Side-chain replacements in a minibinder against a GlxA family regulator

The surface this minibinder covers, on a bacterial GlxA family transcriptional regulator, has two main parts. One is a patch of loops and helices where tryptophans lie near charged side chains, and the other is a helical stretch bearing phenylalanine, leucine and glutamine. The binder lays its first and third helices across both.

The target sequence: MTRRQAGKRTQTQNATRRVALVAFPGVQILDVTGPLEVFDQAARCLRERGRRTDAAYTIELLASKSGPITASSGVRLVADRRLREVCGIDTLLVAGGTGTAAAIRDAALVRWLQLMGPRVRRIGSVCSGAFILAEAGLLDGRRATTHWAWCKELAQRYPRVTVDPDPIFVRDGNIYTSAGVTAGMDLALALVEEDHGRELALRVARQLVLFLRRPGGQSQFSAQLAVQAADREPLRELQAWIADHLNRDLSVEALADRVAMSPRNFARVFTREVGVTPARFVEQARVEAARRRLEESAHGVDAIASQCGFGTAESMRRAFLRRLRVAPSAYRHRFASVSPPSLSLH

The starting binder: GESLANKRLNYQLALRMYQNADFQYKFAKGFGYDKKSLKRLERLAKELGRMVDKAYKRGFRMPQKDFRKAYKLFQKEQKAFYRAIREKHAS

Structure prediction before any mutation:
């Protein structure tokens, strides 16, 4: 980034940004409402903190036709404006849902997106909305993602798109694509972070009980299924036991002994059947437990580290940075469910 | 033995398998897949739904045996559908 782009970024942070989201019959309601709520909360936080009299974001719902839009849930939405009535959009998002196949056949919508792509600062999609951007040609030569169940169809239907099935969202230039449903809120948080910095994005994530830049990808569900379905009864019981005994010795040697295996054989079998190494599984379990305690209790970071088997706060901090990309104290600051801790932090 | 926590986790994951299969079926209907492929997805969604309903009636508890059955069915049908995607787009 040049100095001019740094200055331009400062000016755009002070300007009202018009966020528009395209909906259509059969849209997934959370693809619409989730991202829009993130931008609304960001605007509210900025108004409360400063002297701004105008909104940092304005929010519009767009559709090809006037009148009610019936989401796949049966909830009816009314667009603020039709596509042809719109100018000055900063950020344009396209929702997904079971109605996507009909939406890609809406020639007026597709043509309008083709025209708008070069005219907006950012354009993106949620869930199967990537199919609509692809139909408009906007993903040609770009890296993109969509709902995990449909990444193969996206790649087959649009061979000029480089489909990456794992991330929950992808940025390629000014084009953004996110995975299903709640991933649209993760994308919106990232866009707020780009516009107004990490502190605001973290505050919005806290208000909505979300992670900023949550760990893991779309393949996490498949891995979770495989672990839960594992045929080795002792390994399944061991996994459950680990979750209940996080402050114990959970070394490969101790775990191997518990299931009557050599450490070498245990490590090999566990990794093959479970899909992650024993050490990584233990770390994941400890971080998850500590995360919950940071949210739900006033216990100090040192106490939580001991209770969850990290031994030291520094060990817990490193594990948090690896898994959640946020330090434990910063995590607590964002997600504590009660007022700031007092004496328990000493 | 099977803990209550484990049976509840099985239920939660099976519910997600059902929800994904149901979404997959409804979405595929709009993309012109053949009737055989759509029927397979529909049957997957209905069978997973039935298994989830059974566990719901048991107090959100799915025994491991039932979960493995749901997972094997889900995996089998996901493979079949991904093959159908490739065949649909083959020249």
């Amino acid at each position: 980034m040049t100095r001019r782009q740094a200055g331009k970024r400062t000016q755009t942070q002070n300007a009202t940004r018009r966020v528009a989201l395209v909906a259509f019959p059969g849209v997934q309601i959370l693809d619409v409402t989730g991202p829009l709520e993130v931008f609304d909360q960001a605007a509210r936080c900025l108004r409360e903190r400063g002297r701004r009299t105008d909104a940092a974001y304005t929010i519009e719902l767009l559709a090809s036709k006037s009148g009610p839009i019936t989401a796949s849930s049966g909830v009816r939405l009314v667009a603020d404006r039709r596509l042809r009535e719109v100018c000055g959009i900063d950020t344009l998002l396209v929702a997904g849902g079971t109605g996507t196949a009909a939406a890609i056949r809406d020639a007026a919508l597709v043509r309008w997106l083709q025209l708008m792509g070069p005219r907006v600062r950012r354009i993106g999609s949620v869930c199967s909305g990537a199919f609509i951007l692809a139909e408009a040609g906007l993903l040609d030569g770009r890296r993109a993602t969509t709902h995990w169940a449909w990444c193969k169809e996206l790649a087959q239907r649009y061979p000029r798109v480089t489909v990456d099935p794992d991330p929950i969202f992808v940025r390629d230039g000014n084009i953004y694509t996110s995975a299903g449903v709640t991933a649209g809120m993760d994308l919106a948080l990232a866009l707020v972070e780009e516009d107004h910095g990490r502190e605001l994005a973290l505050r919005v994530a806290r208000q909505l009980v979300l992670f900023l830049r949550r760990p893991g990808g779309q393949s996490q569900f498949s891995a979770q299924l495989a672990v839960q379905a594992a045929d080795r009864e002792p390994l399944r019981e061991l996994q459950a036991w680990i979750a209940d005994h996080l402050n114990r010795d959970l070394s490969v040697e101790a775990l191997a002994d518990r299931v009557a295996m050599s450490p070498r054989n245990f490590a090999r079998v566990f990794t093959r059947e479970v899909g992650v190494t024993p050490a990584r599984f233990v770390e994941q379990a400890r971080v998850e437990a500590a995360r919950r305690r940071l949210e739900e209790s006033a216990h100090g970071v040192d106490a939580i580290a001991s209770q969850c088997g990290f031994g030291t706060a520094e060990s817990m901090r490193r594990a948090f940075l690896r898994r959640l990309r946020v330090a434990p104290s910063a995590y607590r600051h964002r997600f504590a469910s009660v007022s700031p801790p007092s004496l328990s932090l000493h | 033995g099977e803990s209550l926590a484990n049976k509840r986790l099985n239920y939660q994951l099976a519910l997600r398998m059902y929800q994904n299969a149901d979404f997959q079926y409804k979405f595929a209907k709009g993309f012109g897949y053949d009737k055989k492929s759509l029927k397979r997805l529909e049957r997957l969604a209905k069978e997973l739904g039935r298994m989830v309903d059974k566990a719901y009636k048991r107090g959100f508890r799915m025994p491991q045996k039932d979960f493995r059955k749901a997972y094997k069915l889900f995996q089998k049908e996901q493979k079949a559908f991904y093959r159908a995607i490739r065949e649909k787009h083959a020249s």

All structures and binding effects here are model predictions, and experiments might show something different. Each design is compared with the template, the best sequence so far. Replacements are always in the 91-residue binder, and residues numbered above 91 belong to the target.

1. If the starting template acquires F27M and R86D, which way does binding move? Sharply upward, by prediction. In the first helix, Met27 keeps the phenylalanine's contacts with target Thr100, Ser128 and Trp150, while trading Phe131 for Thr98. In the third, Arg86 holds a positive charge near target Lys152, whereas Asp86 forms a salt bridge with that lysine and a hydrogen bond to Gln156. A more flexible side chain, relief of repulsion, or both could account for the gain. Both replacements enter the template.

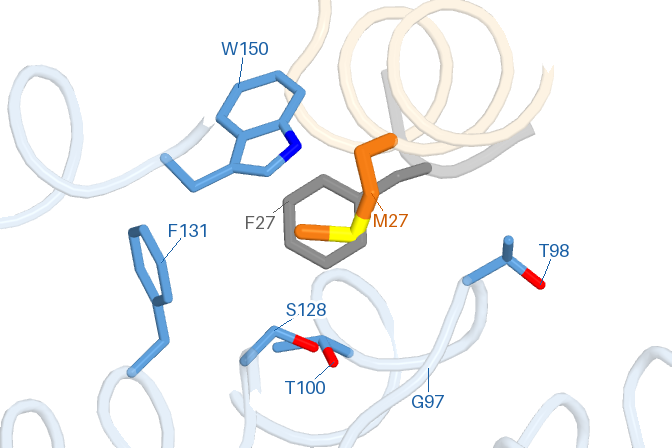
F27M near target Thr98, Thr100, Ser128 and Trp150, with the old side chain gray, the new one orange and target residues blue. These views use one predicted model apiece and draw its polar contacts as dashes; a bond that most other predictions lack is treated as absent in the text.

2. Should we expect Y33N with Y82V to boost binding? No, a decline is predicted. Binder Tyr33, in a loop, rests against target Glu153 and hydrogen-bonds to it, but the shorter asparagine hardly reaches. Binder His89 also loses its hydrogen bond to Glu153. Val82 still meets Lys152, so suspicion falls on the loop, although neither replacement is tested alone.

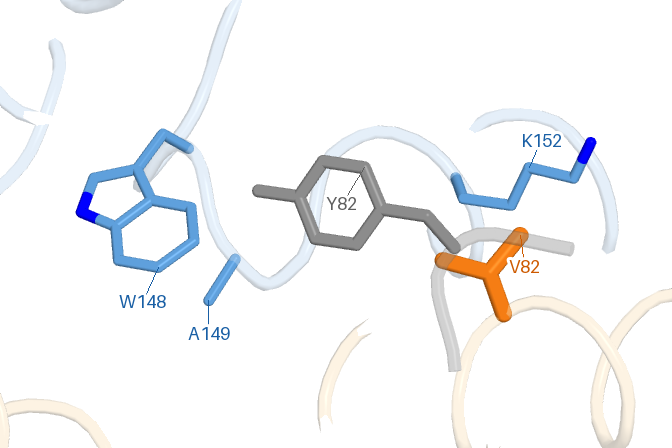
Y82V beside target Trp148, Ala149 and Lys152.

3. Would you keep or drop a design with R68S, Y71L and Y82F? Either way, predicted binding hardly shifts. Along the third helix, Ser68 gives up the arginine's contacts with target Ala229 and Asp231, Leu71 keeps Leu225 but leaves Ala226 and Ala229, and Phe82 stays on Lys152. The lost contacts appear dispensable, but without a gain the template stands.

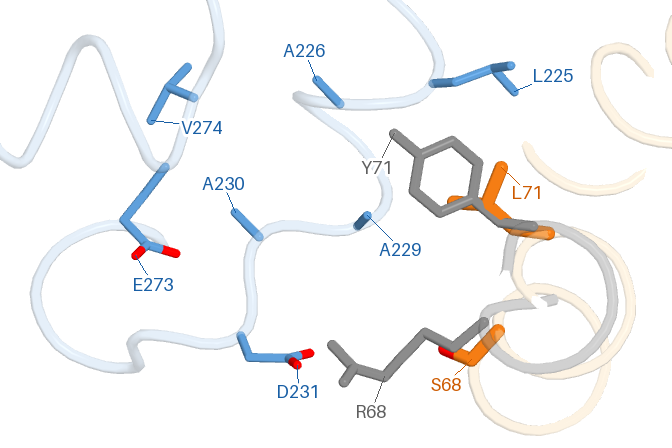
R68S and Y71L near target Leu225, Ala226, Ala229 and Asp231.

4. Is Q24N a gain or a loss for binding? A predicted gain. Gln24, in the first helix, leans on target Ala149, while Asn24 hydrogen-bonds to Trp150. Shortening the side chain by one carbon probably places the amide better for that bond. Asn24 joins the template.

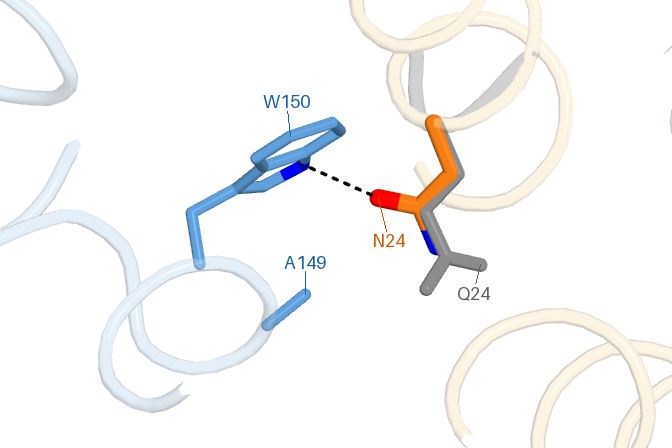
Q24N beside target Ala149 and Trp150.

5. Where does binding go if the template takes D34S? Probably nowhere, as the prediction stays flat. Neither aspartate nor serine makes lasting contact with the target from this loop position, and the template keeps Asp34.

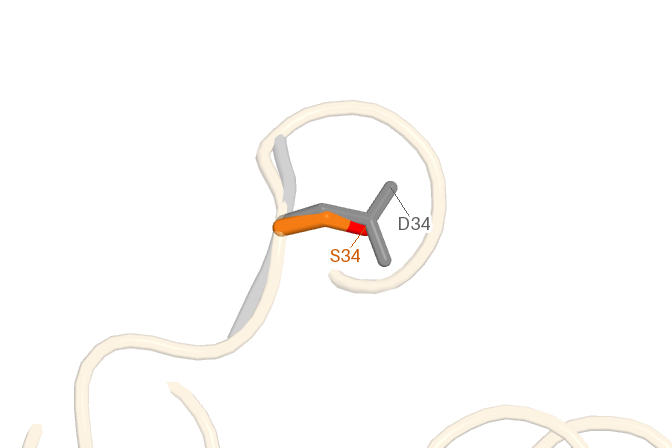
D34S, with no target residue near enough to draw.

6. Are K26H, Y71L and F81L likely to boost binding? No, expect little change. His26 meets target Thr98 as the lysine does. Leu71 retains only Leu225, and Leu81, in the third helix, keeps Trp150 while losing Ala149. Leucine may supply enough nonpolar surface at both positions. None of the three is carried forward from this design.

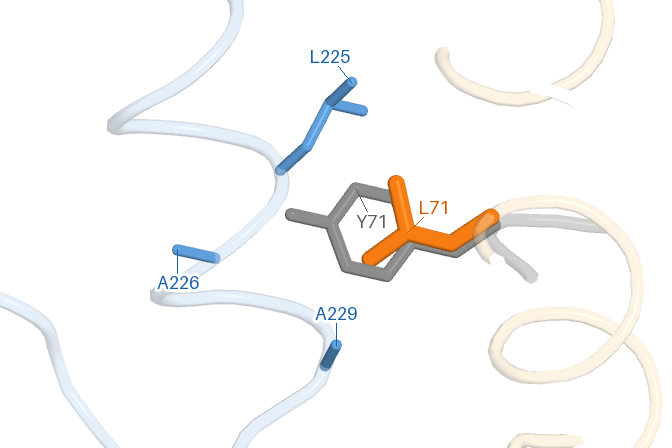
Y71L against target Leu225, Ala226 and Ala229.

7. Is a design with F81L and D86R one to keep or drop? Either would do, since modelled binding is about level. Leu81 covers target Ala149 and Trp150 as phenylalanine does, while Arg86 loses the salt bridge to Lys152 and finds no stable partner. That bridge may therefore matter less than the first design suggests. The template is unchanged.

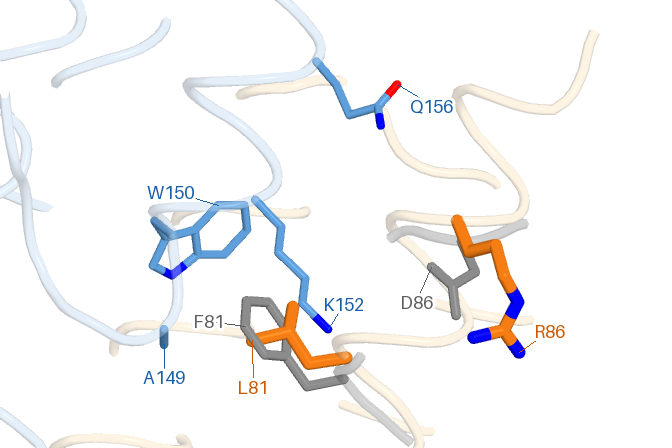
F81L and D86R with target Ala149, Trp150, Lys152 and Gln156.

8. Would F81L alone be a gain or a loss? Neither, by prediction. Leucine again lies against target Ala149 and Trp150, so an aromatic ring seems unnecessary here. Binder Asn20 loses its hydrogen bond to Trp148 at no evident cost. The template stays as it is.

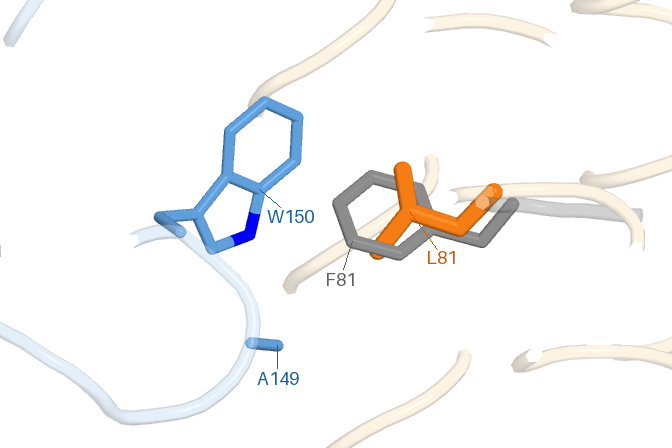
F81L next to target Ala149 and Trp150.

9. Suppose the template acquires N6Y: which way does binding move? It is expected to stay flat. Early in the first helix, a hydrogen bond to target Gln228 gives way to tyrosine packing against Gln228 and Arg236. The exchange looks roughly even, and Asn6 remains.

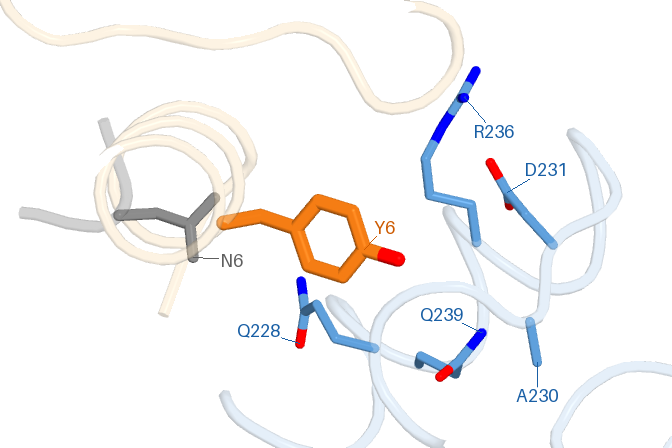
N6Y near target Gln228 and Arg236.

10. Should F81L with Y82W boost binding? No, the computed result is about the same. Leu81 holds target Trp150 but not Ala149, and Trp82 lies on Lys152 just as tyrosine does. The larger ring finds no additional partner, and the pair is set aside.

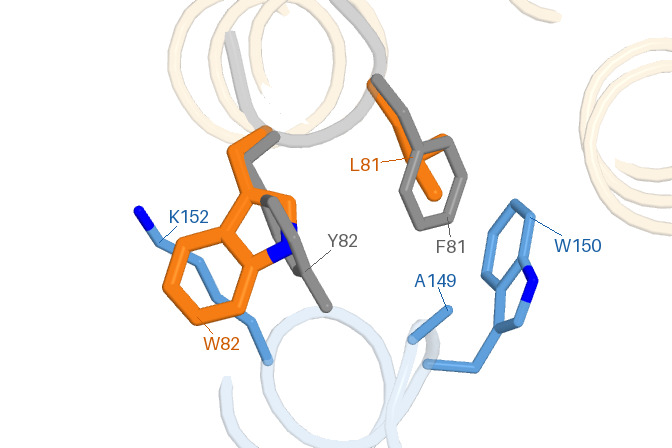
F81L and Y82W by target Ala149, Trp150 and Lys152, with the old binder laid onto the new pose.

11. Would you keep or drop N24S, F74M and Y82W together? Drop them, because predicted binding suffers. Ser24 loses the hydrogen bond to target Trp150. Phe74, in the third helix, spans Trp148, Phe221 and Leu225, whereas methionine only grazes Leu225. Trp82 stays on Lys152 and is tolerated in design 10, so the cost probably lies at position 24, position 74 or both.

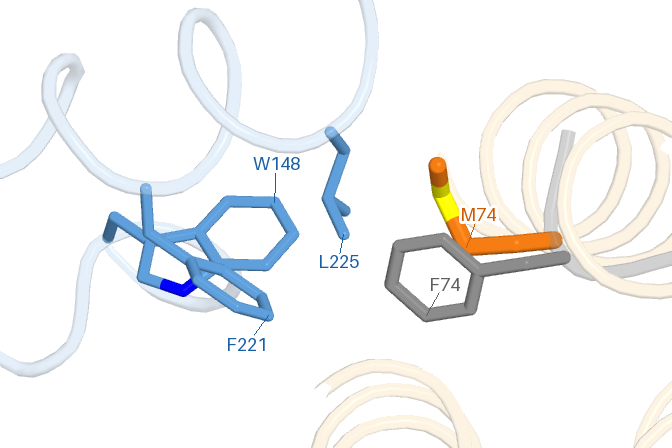
F74M among target Trp148, Phe221 and Leu225.

12. Does M27W bring a gain or a loss? A large predicted loss. Tryptophan keeps target Ser128 and Trp150, reaches Phe131 and hydrogen-bonds to Glu153, but leaves Thr98 and Thr100. Nearby, binder Asn20 loses its hydrogen bonds to His147 and Trp148, and Phe23 parts from His147. The bulky ring plausibly unseats this stretch of helix, costing more than its own new contacts repay.

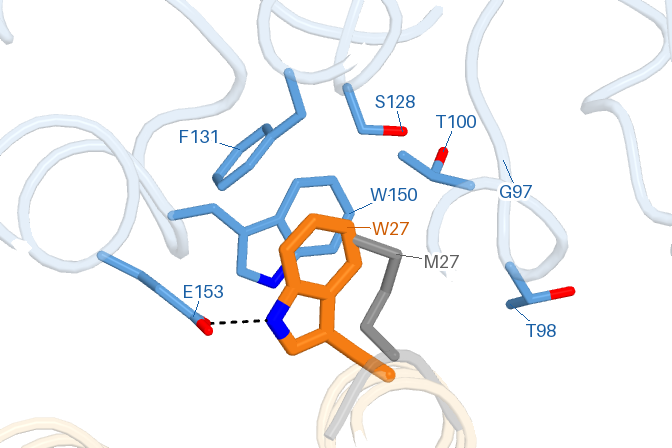
M27W among target Thr98, Thr100, Ser128, Phe131, Trp150 and Glu153.

13. If R16N enters the template, does binding rise or fall? Most likely neither, as the prediction is level. Both side chains rest on target Phe221 from the first helix, which suggests that this contact needs neither arginine's length nor its charge. Arg16 stays.

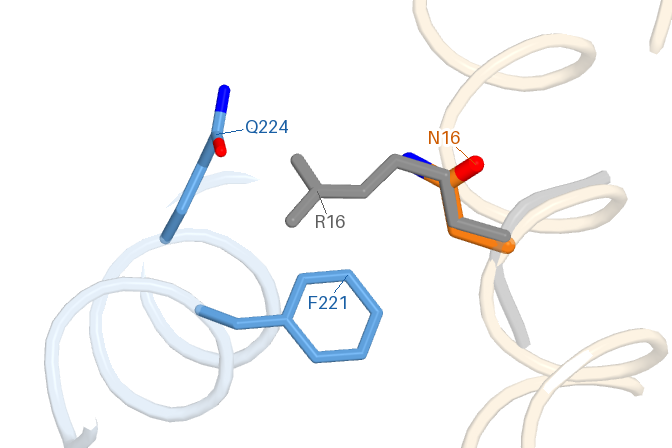
R16N beside target Phe221 and Gln224.

14. Can we expect a boost from N6T and L9Y? No, expect much the same binding. Thr6 only brushes target Gln228, losing the asparagine's hydrogen bond, while Tyr9 takes over leucine's contact with that glutamine. This end of the first helix again seems tolerant, and neither replacement is adopted.

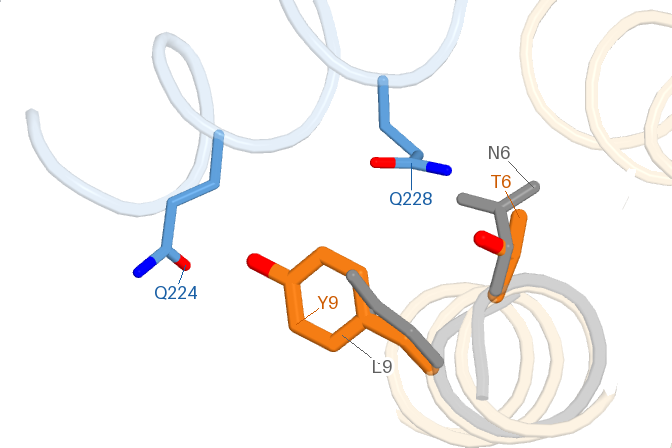
L9Y and N6T near target Gln224 and Gln228.

15. Would you keep or drop the design combining D34S, F81L and K88Y? Keep it, as predicted binding improves. Ser34 has no lasting target contact, and Leu81 stays on Ala149 and Trp150. Late in the third helix, Lys88 skims target Glu153, while Tyr88 skims Arg157. These contacts do not explain the gain. D34S and F81L are each neutral alone, which points to K88Y or to the combination. All three enter the template.

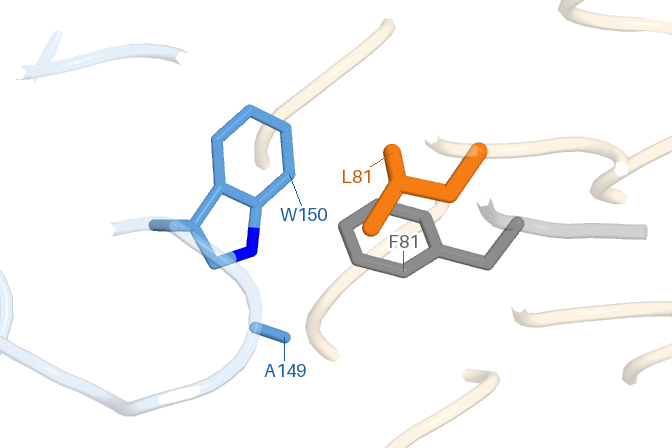
F81L against target Ala149 and Trp150.

16. Are N24Q, F31L and H89F together a gain or a loss? A heavy loss, by prediction. Gln24 touches target Ala149 and Trp150 without the asparagine's hydrogen bond. Leu31, late in the first helix, keeps Ala101 and Trp150 and adds Glu153, but loses Phe131 and Arg157. Phe89 keeps histidine's neighbours yet cannot hydrogen-bond to Glu153. Design 4 suggests that N24Q bears some of the cost, but the other shares are unknown.

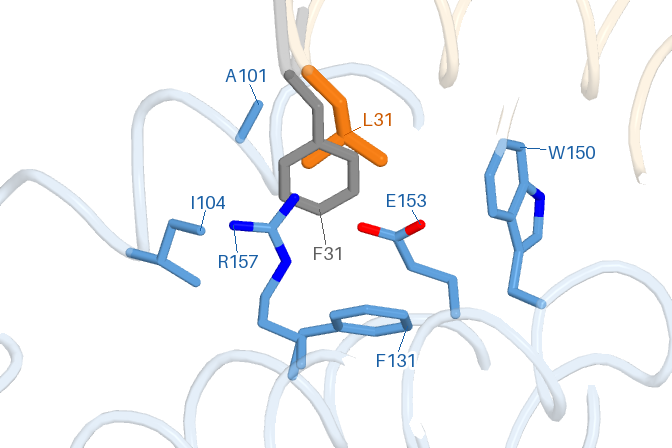
F31L among target Ala101, Phe131, Trp150, Glu153 and Arg157.

17. With K26F and Y33H in the template, which way would binding move? Downward, the prediction says. Phe26 preserves the lysine's contact with target Thr98. Tyr33 lies on Trp150 and hydrogen-bonds to Glu153, while histidine scarcely reaches either. As in design 2, a shorter residue at position 33 accompanies a decline, though again alongside another replacement.

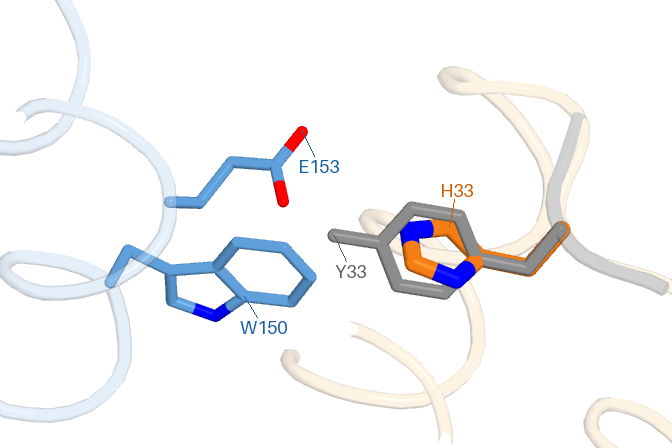
Y33H beside target Trp150 and Glu153.

The best of the series is design 15, which carries Q24N, F27M, D34S, F81L, R86D and K88Y. It is predicted to bind far better than the start, and its interface is modelled with confidence.

Its sequence: GESLANKRLNYQLALRMYQNADFNYKMAKGFGYSKKSLKRLERLAKELGRMVDKAYKRGFRMPQKDFRKAYKLFQKEQKALYRAIDEYHAS

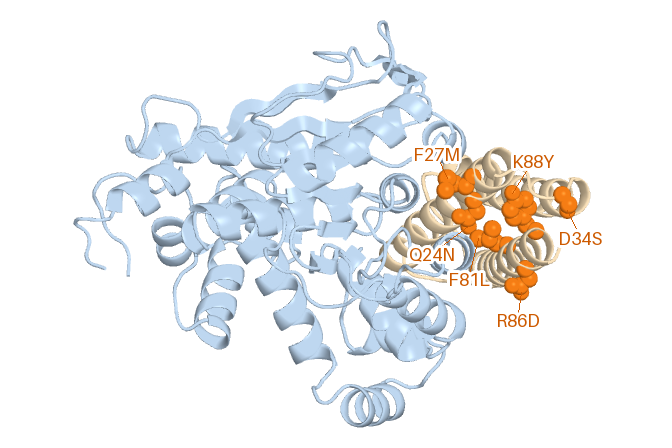
The final complex, with the target pale blue, the binder pale orange and side chains that differ from the start as orange spheres.

The predictions favor a binder fitted closely around target Trp150 and Glu153. The clearest preferences are asparagine at binder position 24, hydrogen-bonding to Trp150, and flexible methionine over bulky tryptophan at 27. Combined replacements give less certain support to Tyr33 and His89 as hydrogen-bond partners for Glu153, to Phe31 against Phe131 and Arg157, and to Phe74, whose ring links Trp148 with Phe221 and Leu225. Asp86 complements target Lys152, although its salt bridge appears dispensable, and Tyr88 belongs to a favored combination without a clear structural reason.

Binder positions 6, 9, 16, 34, 68, 71 and 81 accept the alternatives tried with little predicted effect, and position 82 accepts other aromatic rings. What the predictions discourage is tryptophan at 27, along with designs that give up the hydrogen bonds at 24, 33 or 89 or the aromatic reach of 31 or 74.